The target is the B12-binding N-terminal domain of monomethylamine corrinoid protein 1 from Methanosarcina mazei.

Target sequence: MANQEIFDKLTNAIVTQDIAGCAKLTQEALDAGISPLDIITKGLSPGMKIIGDKFEAAEIFLPQIMMSGKAMSSAMEILTPELEKTKVEGE

Starting minibinder: MTDEEKARAWFTRANKLLLKRIGQLKSAVENHRSHREVQQALDNVIAAKKEFRDALDNLEYVEEKEAREAQ

Computed backbone of the complex, before any changes:
Amino acid sequence: MANQEIFDKLTNAIVTQDIAGCAKLTQEALDAGISPLDIITKGLSPGMKIIGDKFEAAEIFLPQIMMSGKAMSSAMEILTPELEKTKVEGE
Amino acid sequence: MTDEEKARAWFTRANKLLLKRIGQLKSAVENHRSHREVQQALDNVIAAKKEFRDALDNLEYVEEKEAREAQ
Repeated sequence: MANQEIFDKLTNAIVTQDIAGCAKLTQEALDAGISPLDIITKGLSPGMKIIGDKFEAAEIFLPQIMMSGKAMSSAMEILTPELEKTKVEGE
Repeated sequence: MTDEEKARAWFTRANKLLLKRIGQLKSAVENHRSHREVQQALDNVIAAKKEFRDALDNLEYVEEKEAREAQ
């Protein structure tokens, strides 16, 4: 249940365009031993689903989606090497 | 379609694709799919991540171009 708080913070960071906070929370989650896949699927993806749906519906402004996208991209750059490492090691 | 309309459509598609590929990777891991299936799902996430970044970069380019032209 402590992990759910981190996932909620990640989702909120995406939705509120907190680029630096999203990257920091991502690293904190890794440091806490949370799997990269859980960070992505439970924290980041829900945020990008929310903001992406609003963007498709023309409910948010262009700067908002650009900043949310940058937050997601930064987090994925942190997490992708960890996904690749975990998959190799889990063989 | 205008450059902005194209950029918005591309980013929307790229975001949906990335989220789909992430879900497929999660499913492959949770259902204990073969090593090859999990590797393919991960490769698909990596490819979708690249397209997401490219679409985001293009959206930023188009926004900056239109802002400059509006002055």

Nothing here has been measured: all structures and effects on binding are a model's predictions.

## Trial 1: Positions 15 and 19

What does Asn15Gly + Leu19Val, in the binder's first helix, do to the starting design?

Prediction: Computed binding goes down sharply, and the starting design remains the parent. There, binder Asn15 hydrogen-bonds to the backbone of target Met48, while Leu19 rests against the target's Ser45, Met48 and Lys49. Glycine cannot make that side-chain bond and valine has less reach, but the mutant cannot be placed reliably on the target, so the cause is uncertain.

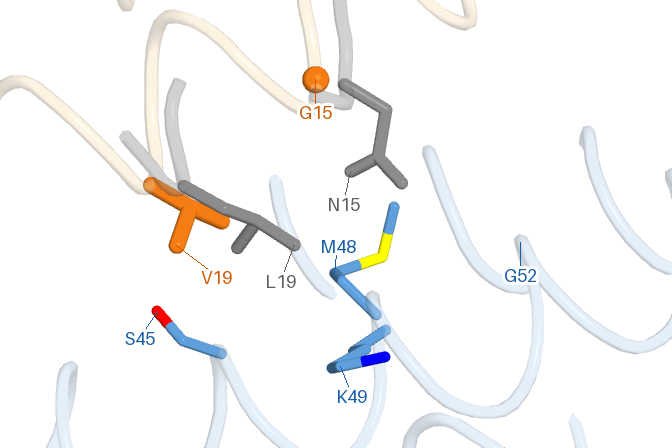
Leu19Val and Asn15Gly, with old side chains in gray, new in orange, and target Ser45, Met48, Lys49 and Gly52 in blue. Throughout, dashed lines are the polar contacts of just the one model drawn; the text counts only contacts that most of the models share.

## Trial 2: Positions 29 and 49

How does Val29Leu + Lys49Arg, one mutation in each helix, fare?

Prediction: Predicted affinity falls, so the parent stays. Binder Leu29 only grazes target Leu37, which valine sits against. Binder Arg49 gains a hydrogen bond to target Thr80 but loses lysine's salt bridge to target Glu77, possibly a poor exchange. Binder Ile46 also loses contact with that threonine.

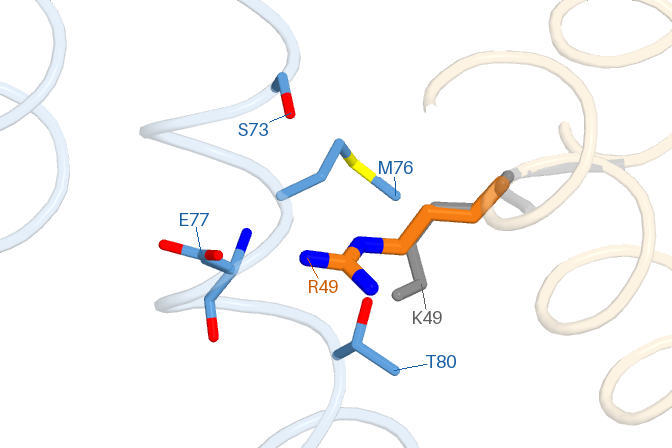
Lys49Arg beside target Ser73, Met76, Glu77 and Thr80.

## Trial 3: Positions 15 and 22

What happens with Asn15Gln + Ile22Tyr in the first helix?

Prediction: The pair comes out far behind in the prediction and is dropped. No trustworthy structure of the complex emerges. Glutamine may be too long for the bond to the backbone of target Met48, or tyrosine too bulky where isoleucine meets target Ile40.

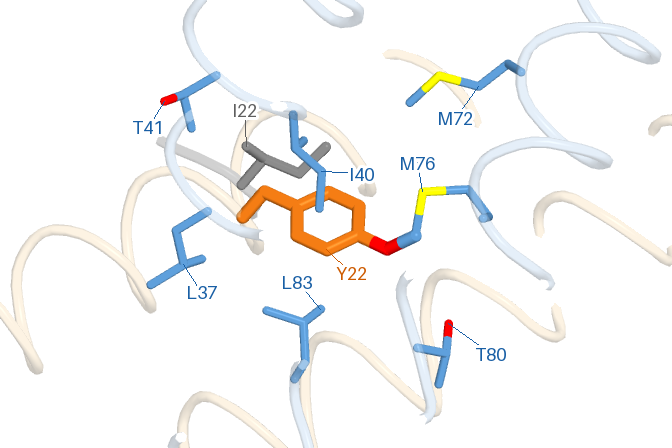
Ile22Tyr among target residues including Leu37, Ile40, Thr41 and Met76.

## Trial 4: Position 53

Does Arg53Lys, which keeps a positive charge in the second helix, matter?

Prediction: It is expected to enhance affinity, and this design becomes the parent. Arginine hydrogen-bonds to target Ser73, whereas lysine hardly reaches it. The contacts alone do not explain the gain.

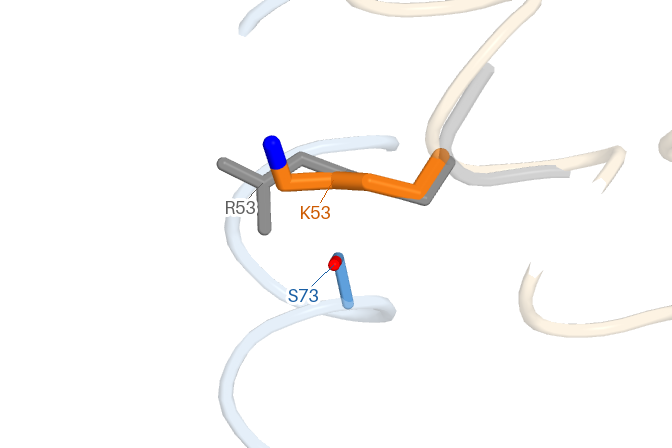
Arg53Lys next to target Ser73.

## Trial 5: Position 29

What does Val29Leu do alone?

Prediction: Computed binding is essentially unchanged, and the parent keeps valine. Leucine again skims target Leu37, which binder Lys26 now contacts. This points to Lys49Arg as the likelier cause of the loss in trial 2, although the parents differ.

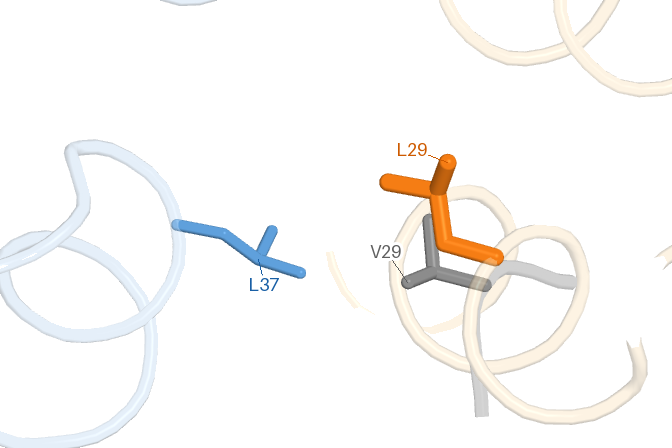
Val29Leu next to target Leu37.

## Trial 6: Positions 18, 25, 60 and 63

What comes of Leu18Asp + Leu25Phe + Glu60Asp + Glu63Trp, two mutations per helix?

Prediction: Predicted affinity falls steeply, and none is kept. Binder Asp18 puts a charge near the nonpolar target Met72, and the shorter Asp60 loses the salt bridge to target Lys70. The bridge from binder Lys49 to target Glu77 goes too. Binder Phe25 adds contact with target Leu83, and Trp63 trades target Met66 for Pro63. The new charge and lost bridges are plausible causes, but none is isolated.

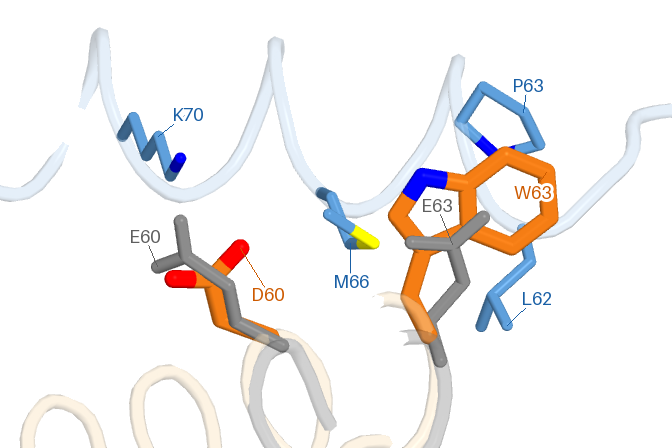
Glu63Trp and Glu60Asp with target Leu62, Pro63, Met66 and Lys70.

## Trial 7: Position 63

How about Glu63Thr, late in the second helix?

Prediction: It comes out about level in the prediction and is not adopted. Threonine keeps glutamate's contact with target Met66 but gives up target Leu62, suggesting that this position need not reach both.

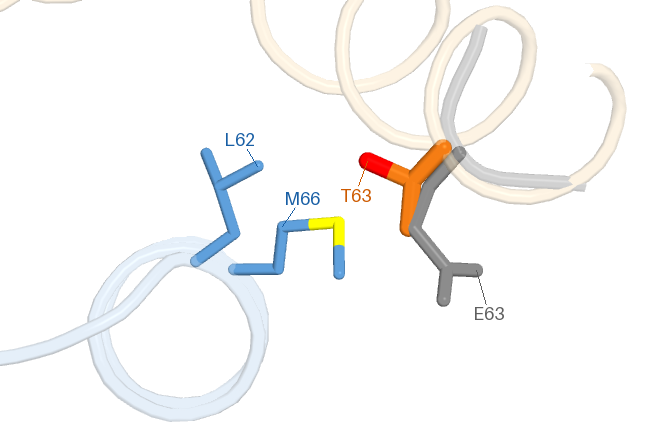
Glu63Thr beside target Leu62 and Met66.

## Trial 8: Position 8

What does Arg8Trp do near the start of the first helix?

Prediction: It is predicted to diminish binding, so arginine stays. Tryptophan keeps the contact with target Phe55 and adds target Leu62. Elsewhere, binder Asn15 loses its bond to the backbone of target Met48, and binder Glu60 leaves target Met66. The bulky ring may shift how the binder sits.

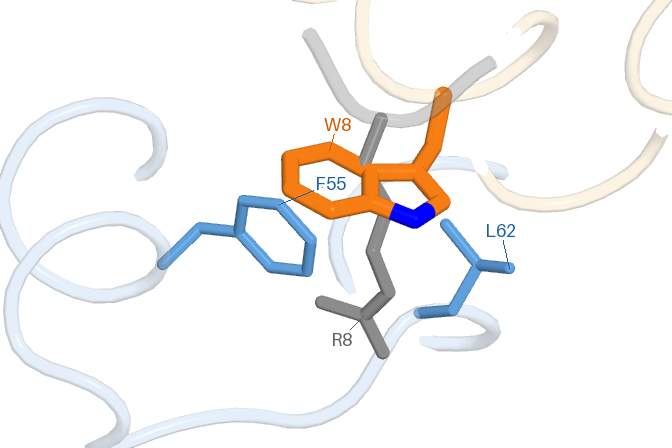
Arg8Trp with target Phe55 and Leu62.

## Trial 9: Positions 26, 39, 44 and 49

What is the effect of Lys26Ala + Gln39Arg + Asn44Arg + Lys49Leu?

Prediction: Computed binding goes down, and the parent stands. Binder Leu49 still meets target Met76 but cannot pair with target Glu77, which binder Lys53 picks up instead. Binder Arg39 loses glutamine's hydrogen bond to target Lys87, Ala26 contacts target Leu37 in place of Thr41, and position 44 has no lasting contact either way. The lost polar interactions may share the blame.

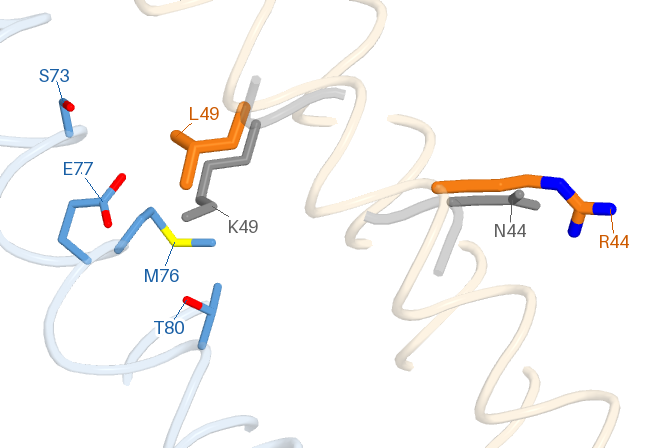
Lys49Leu and Asn44Arg, shown with target Ser73, Met76, Glu77 and Thr80.

## Trial 10: Positions 39 and 53

What if Gln39Asp + Lys53Asp adds two acids to the second helix?

Prediction: Predicted affinity rises sharply, making this the new parent. Binder Asp39 lies against target Lys87 and hydrogen-bonds to the backbone of target Val88, while binder Asp43 gains a salt bridge to that same lysine. Binder Asp53 hydrogen-bonds to target Ser73, despite the like charge of target Glu77 nearby. Negative charge plausibly suits the region around Lys87, but either mutation could carry the gain.

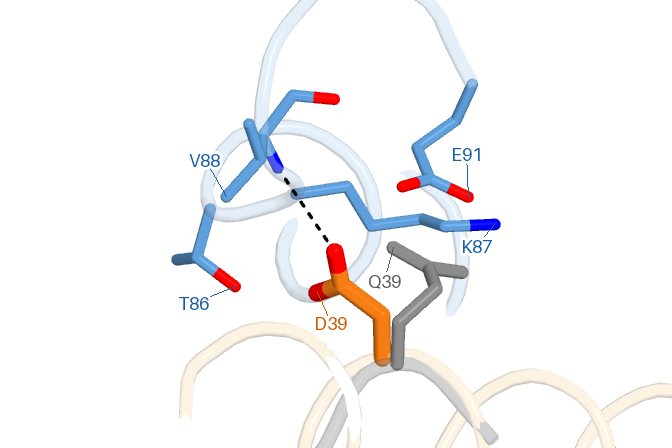
Gln39Asp with target Thr86, Lys87, Val88 and Glu91.

## Trial 11: Position 49

How does the second helix respond to Lys49Phe?

Prediction: The mutation is expected to reduce affinity greatly and is discarded. The ring lies against target Ser73, Met76 and Glu77, but the salt bridge to Glu77 is gone. Lysine seems to suit this spot by offering a nonpolar stem to the methionine and a charged tip to the glutamate.

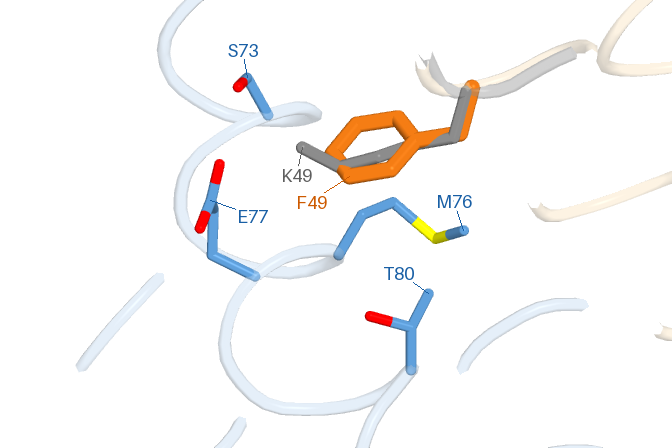
Lys49Phe with target Ser73, Met76, Glu77 and Thr80.

## Trial 12: Position 39

What follows from reversing a charge with Asp39Lys?

Prediction: The mutant comes out behind in the prediction, so aspartate remains. Lysine touches target Val88 without the backbone hydrogen bond, and binder Asp43 loses its bridge to target Lys87. A positive charge may be unwelcome so near that target lysine.

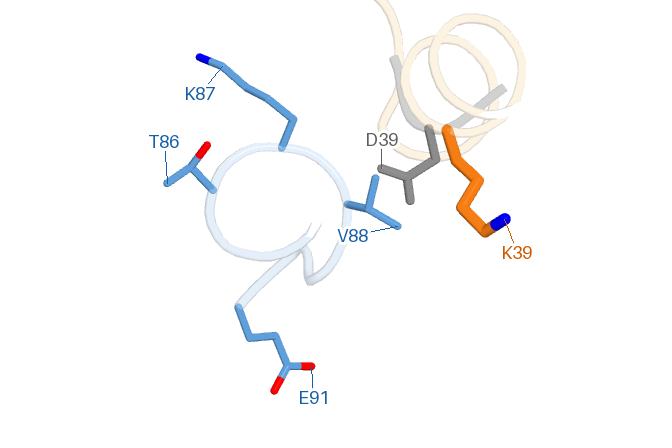
Asp39Lys beside target Thr86, Lys87, Val88 and Glu91.

## Trial 13: Positions 19 and 53

Where does Leu19Val + Asp53Leu land?

Prediction: Far behind in the prediction, leaving the parent in place. Binder Val19 only brushes the target's Ser45, Met48 and Lys49, which leucine covers. Binder Leu53 touches target Ser73 but cannot hydrogen-bond to it, and binder Lys49 loses its bridge to target Glu77. Both trials containing Leu19Val fare badly, though neither tests it alone.

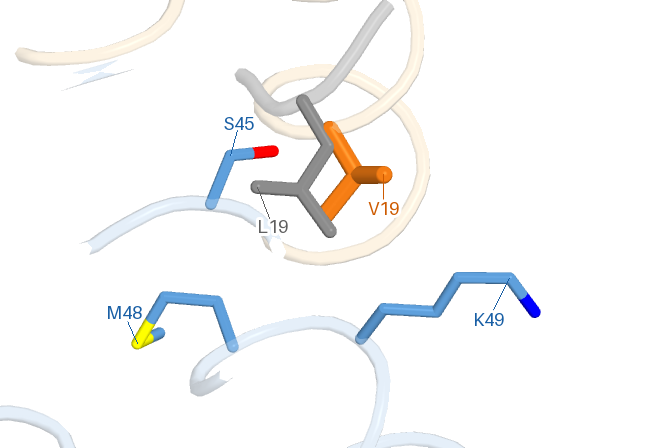
Leu19Val with target Ser45, Met48 and Lys49.

## Trial 14: Positions 18 and 29

What do two nonpolar swaps in the first helix, Leu18Ile + Val29Leu, change?

Prediction: They are predicted to diminish binding and are set aside. Binder Leu29 keeps contact with target Leu37, while Ile18 lightly touches target Met76 as well as Met72. Since Val29Leu is neutral on an earlier parent, suspicion falls on isoleucine, whose branching suits helices less well. The contacts show no clear cause.

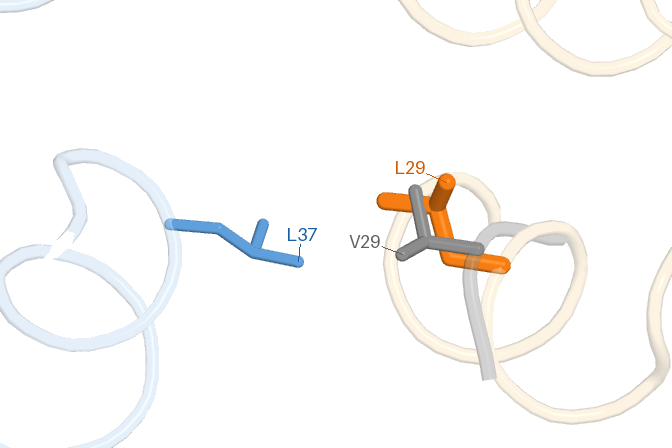
Val29Leu beside target Leu37.

## Trial 15: Positions 26 and 39

What about a charge reversal in each helix, Lys26Asp + Asp39Lys?

Prediction: Computed binding goes down a long way, and the parent is retained. Binder Lys39 has no stable target contact, and the bridge from binder Asp43 to target Lys87 breaks again. The loss exceeds that of Asp39Lys alone, so binder Asp26 probably adds a cost, even though it keeps lysine's contact with target Thr41.

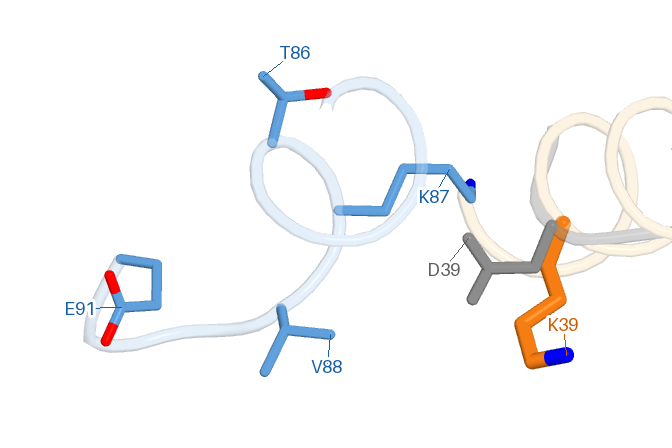
Asp39Lys, shown with target Thr86, Lys87, Val88 and Glu91.

## Trial 16: Position 42

What does Leu42Pro do within the second helix?

Prediction: Predicted affinity falls heavily, so leucine stays. Leucine spans target Leu83, Glu84 and Lys87, and proline loses Glu84. Proline also lacks the backbone NH that a helix uses for hydrogen bonding, so distortion may outweigh the new contacts of binder Leu25 and Val45 with target Leu83.

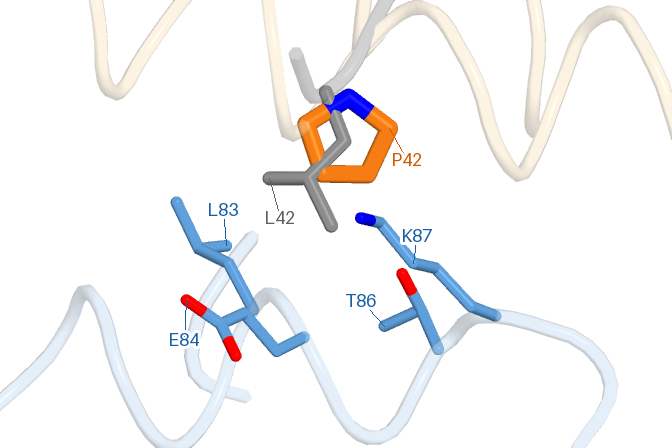
Leu42Pro with target Leu83, Glu84, Thr86 and Lys87.

## Trial 17: Positions 12, 26, 46 and 63

How does Thr12Leu + Lys26Ala + Ile46Lys + Glu63Ala compare with the parent?

Prediction: The set is expected to reduce affinity substantially and is not kept. Binder Leu12 reaches target Phe55 as well as Glu56, and Lys46 turns isoleucine's contact with target Glu84 into a salt bridge. However, binder Ala26 swaps target Thr41 for Leu37, and Ala63 loses target Leu62. Target Lys87 pairs with binder Asp39 instead of Asp43. These mixed changes do not clearly explain so large a loss.

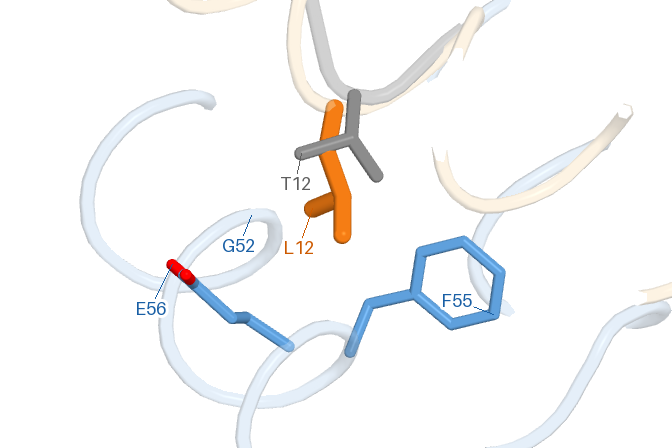
Thr12Leu with target Gly52, Phe55 and Glu56.

## Trial 18: Positions 39, 59, 63 and 66

What results from Asp39Gln + Leu59Val + Glu63Thr + Glu66Leu, all in the second helix?

Prediction: The combination is predicted to boost binding and becomes the parent. Binder Val59 keeps leucine's contacts with target Leu62 and Met66, Thr63 moves from those two to target Pro63, and Leu66 just reaches target Leu62. Binder Arg8 gains hydrogen bonds to the backbone of target Phe55 and Ile60. Binder Gln39 loses the bond to target Val88, and Asp43 its bridge to target Lys87. A less charged helix end may suit the nonpolar patch around target Leu62, but no single mutation can be credited.

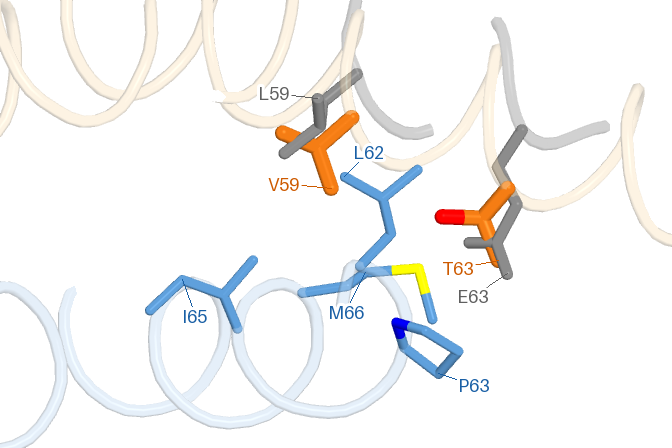
Leu59Val and Glu63Thr with target Leu62, Pro63, Ile65 and Met66.

## What the target wants

The design from trial 18 is the best overall, far ahead of the start in the prediction. Its net mutations are Arg53Asp + Leu59Val + Glu63Thr + Glu66Leu.

Final sequence: MTDEEKARAWFTRANKLLLKRIGQLKSAVENHRSHREVQQALDNVIAAKKEFDDALDNVEYVTEKLAREAQ

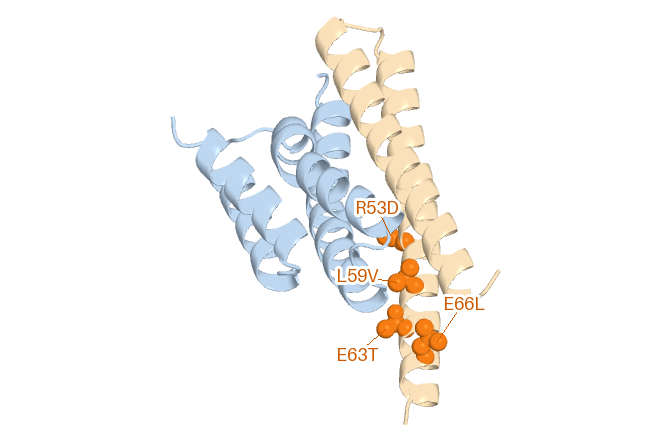
The final complex, with the target in pale blue, the binder in pale orange and side chains that differ from the start as orange spheres.

The predictions favor two helices presenting a largely nonpolar face. Binder Phe11, Leu19 and Phe52 gather around target Met48. Binder Ile22, Leu25 and Val29 cover target Ile40 and Leu37, binder Leu42 meets target Leu83, and binder Leu56 and Val59 meet target Met66. Several of these roles rest on modelled contacts alone.

Around that face, the favored polar residues on the binder are Arg8 and Asn15 for bonds to the target's backbone, and Lys16, Lys49 and Glu60 for salt bridges to target Glu56, Glu77 and Lys70, respectively. The leading designs have aspartate at binder position 53, facing target Ser73, and aspartate or glutamine at 39. The best also has uncharged residues at 63 and 66.

On the binder, the predictions most directly disfavor tryptophan at 8, lysine at 39, proline at 42 and phenylalanine at 49. Combined mutations also argue for keeping Asn15, Leu18 and Leu19, and against an acid at 26. Extra contact alone is a poor guide: predicted affinity often falls when it comes at the expense of an existing hydrogen bond or salt bridge.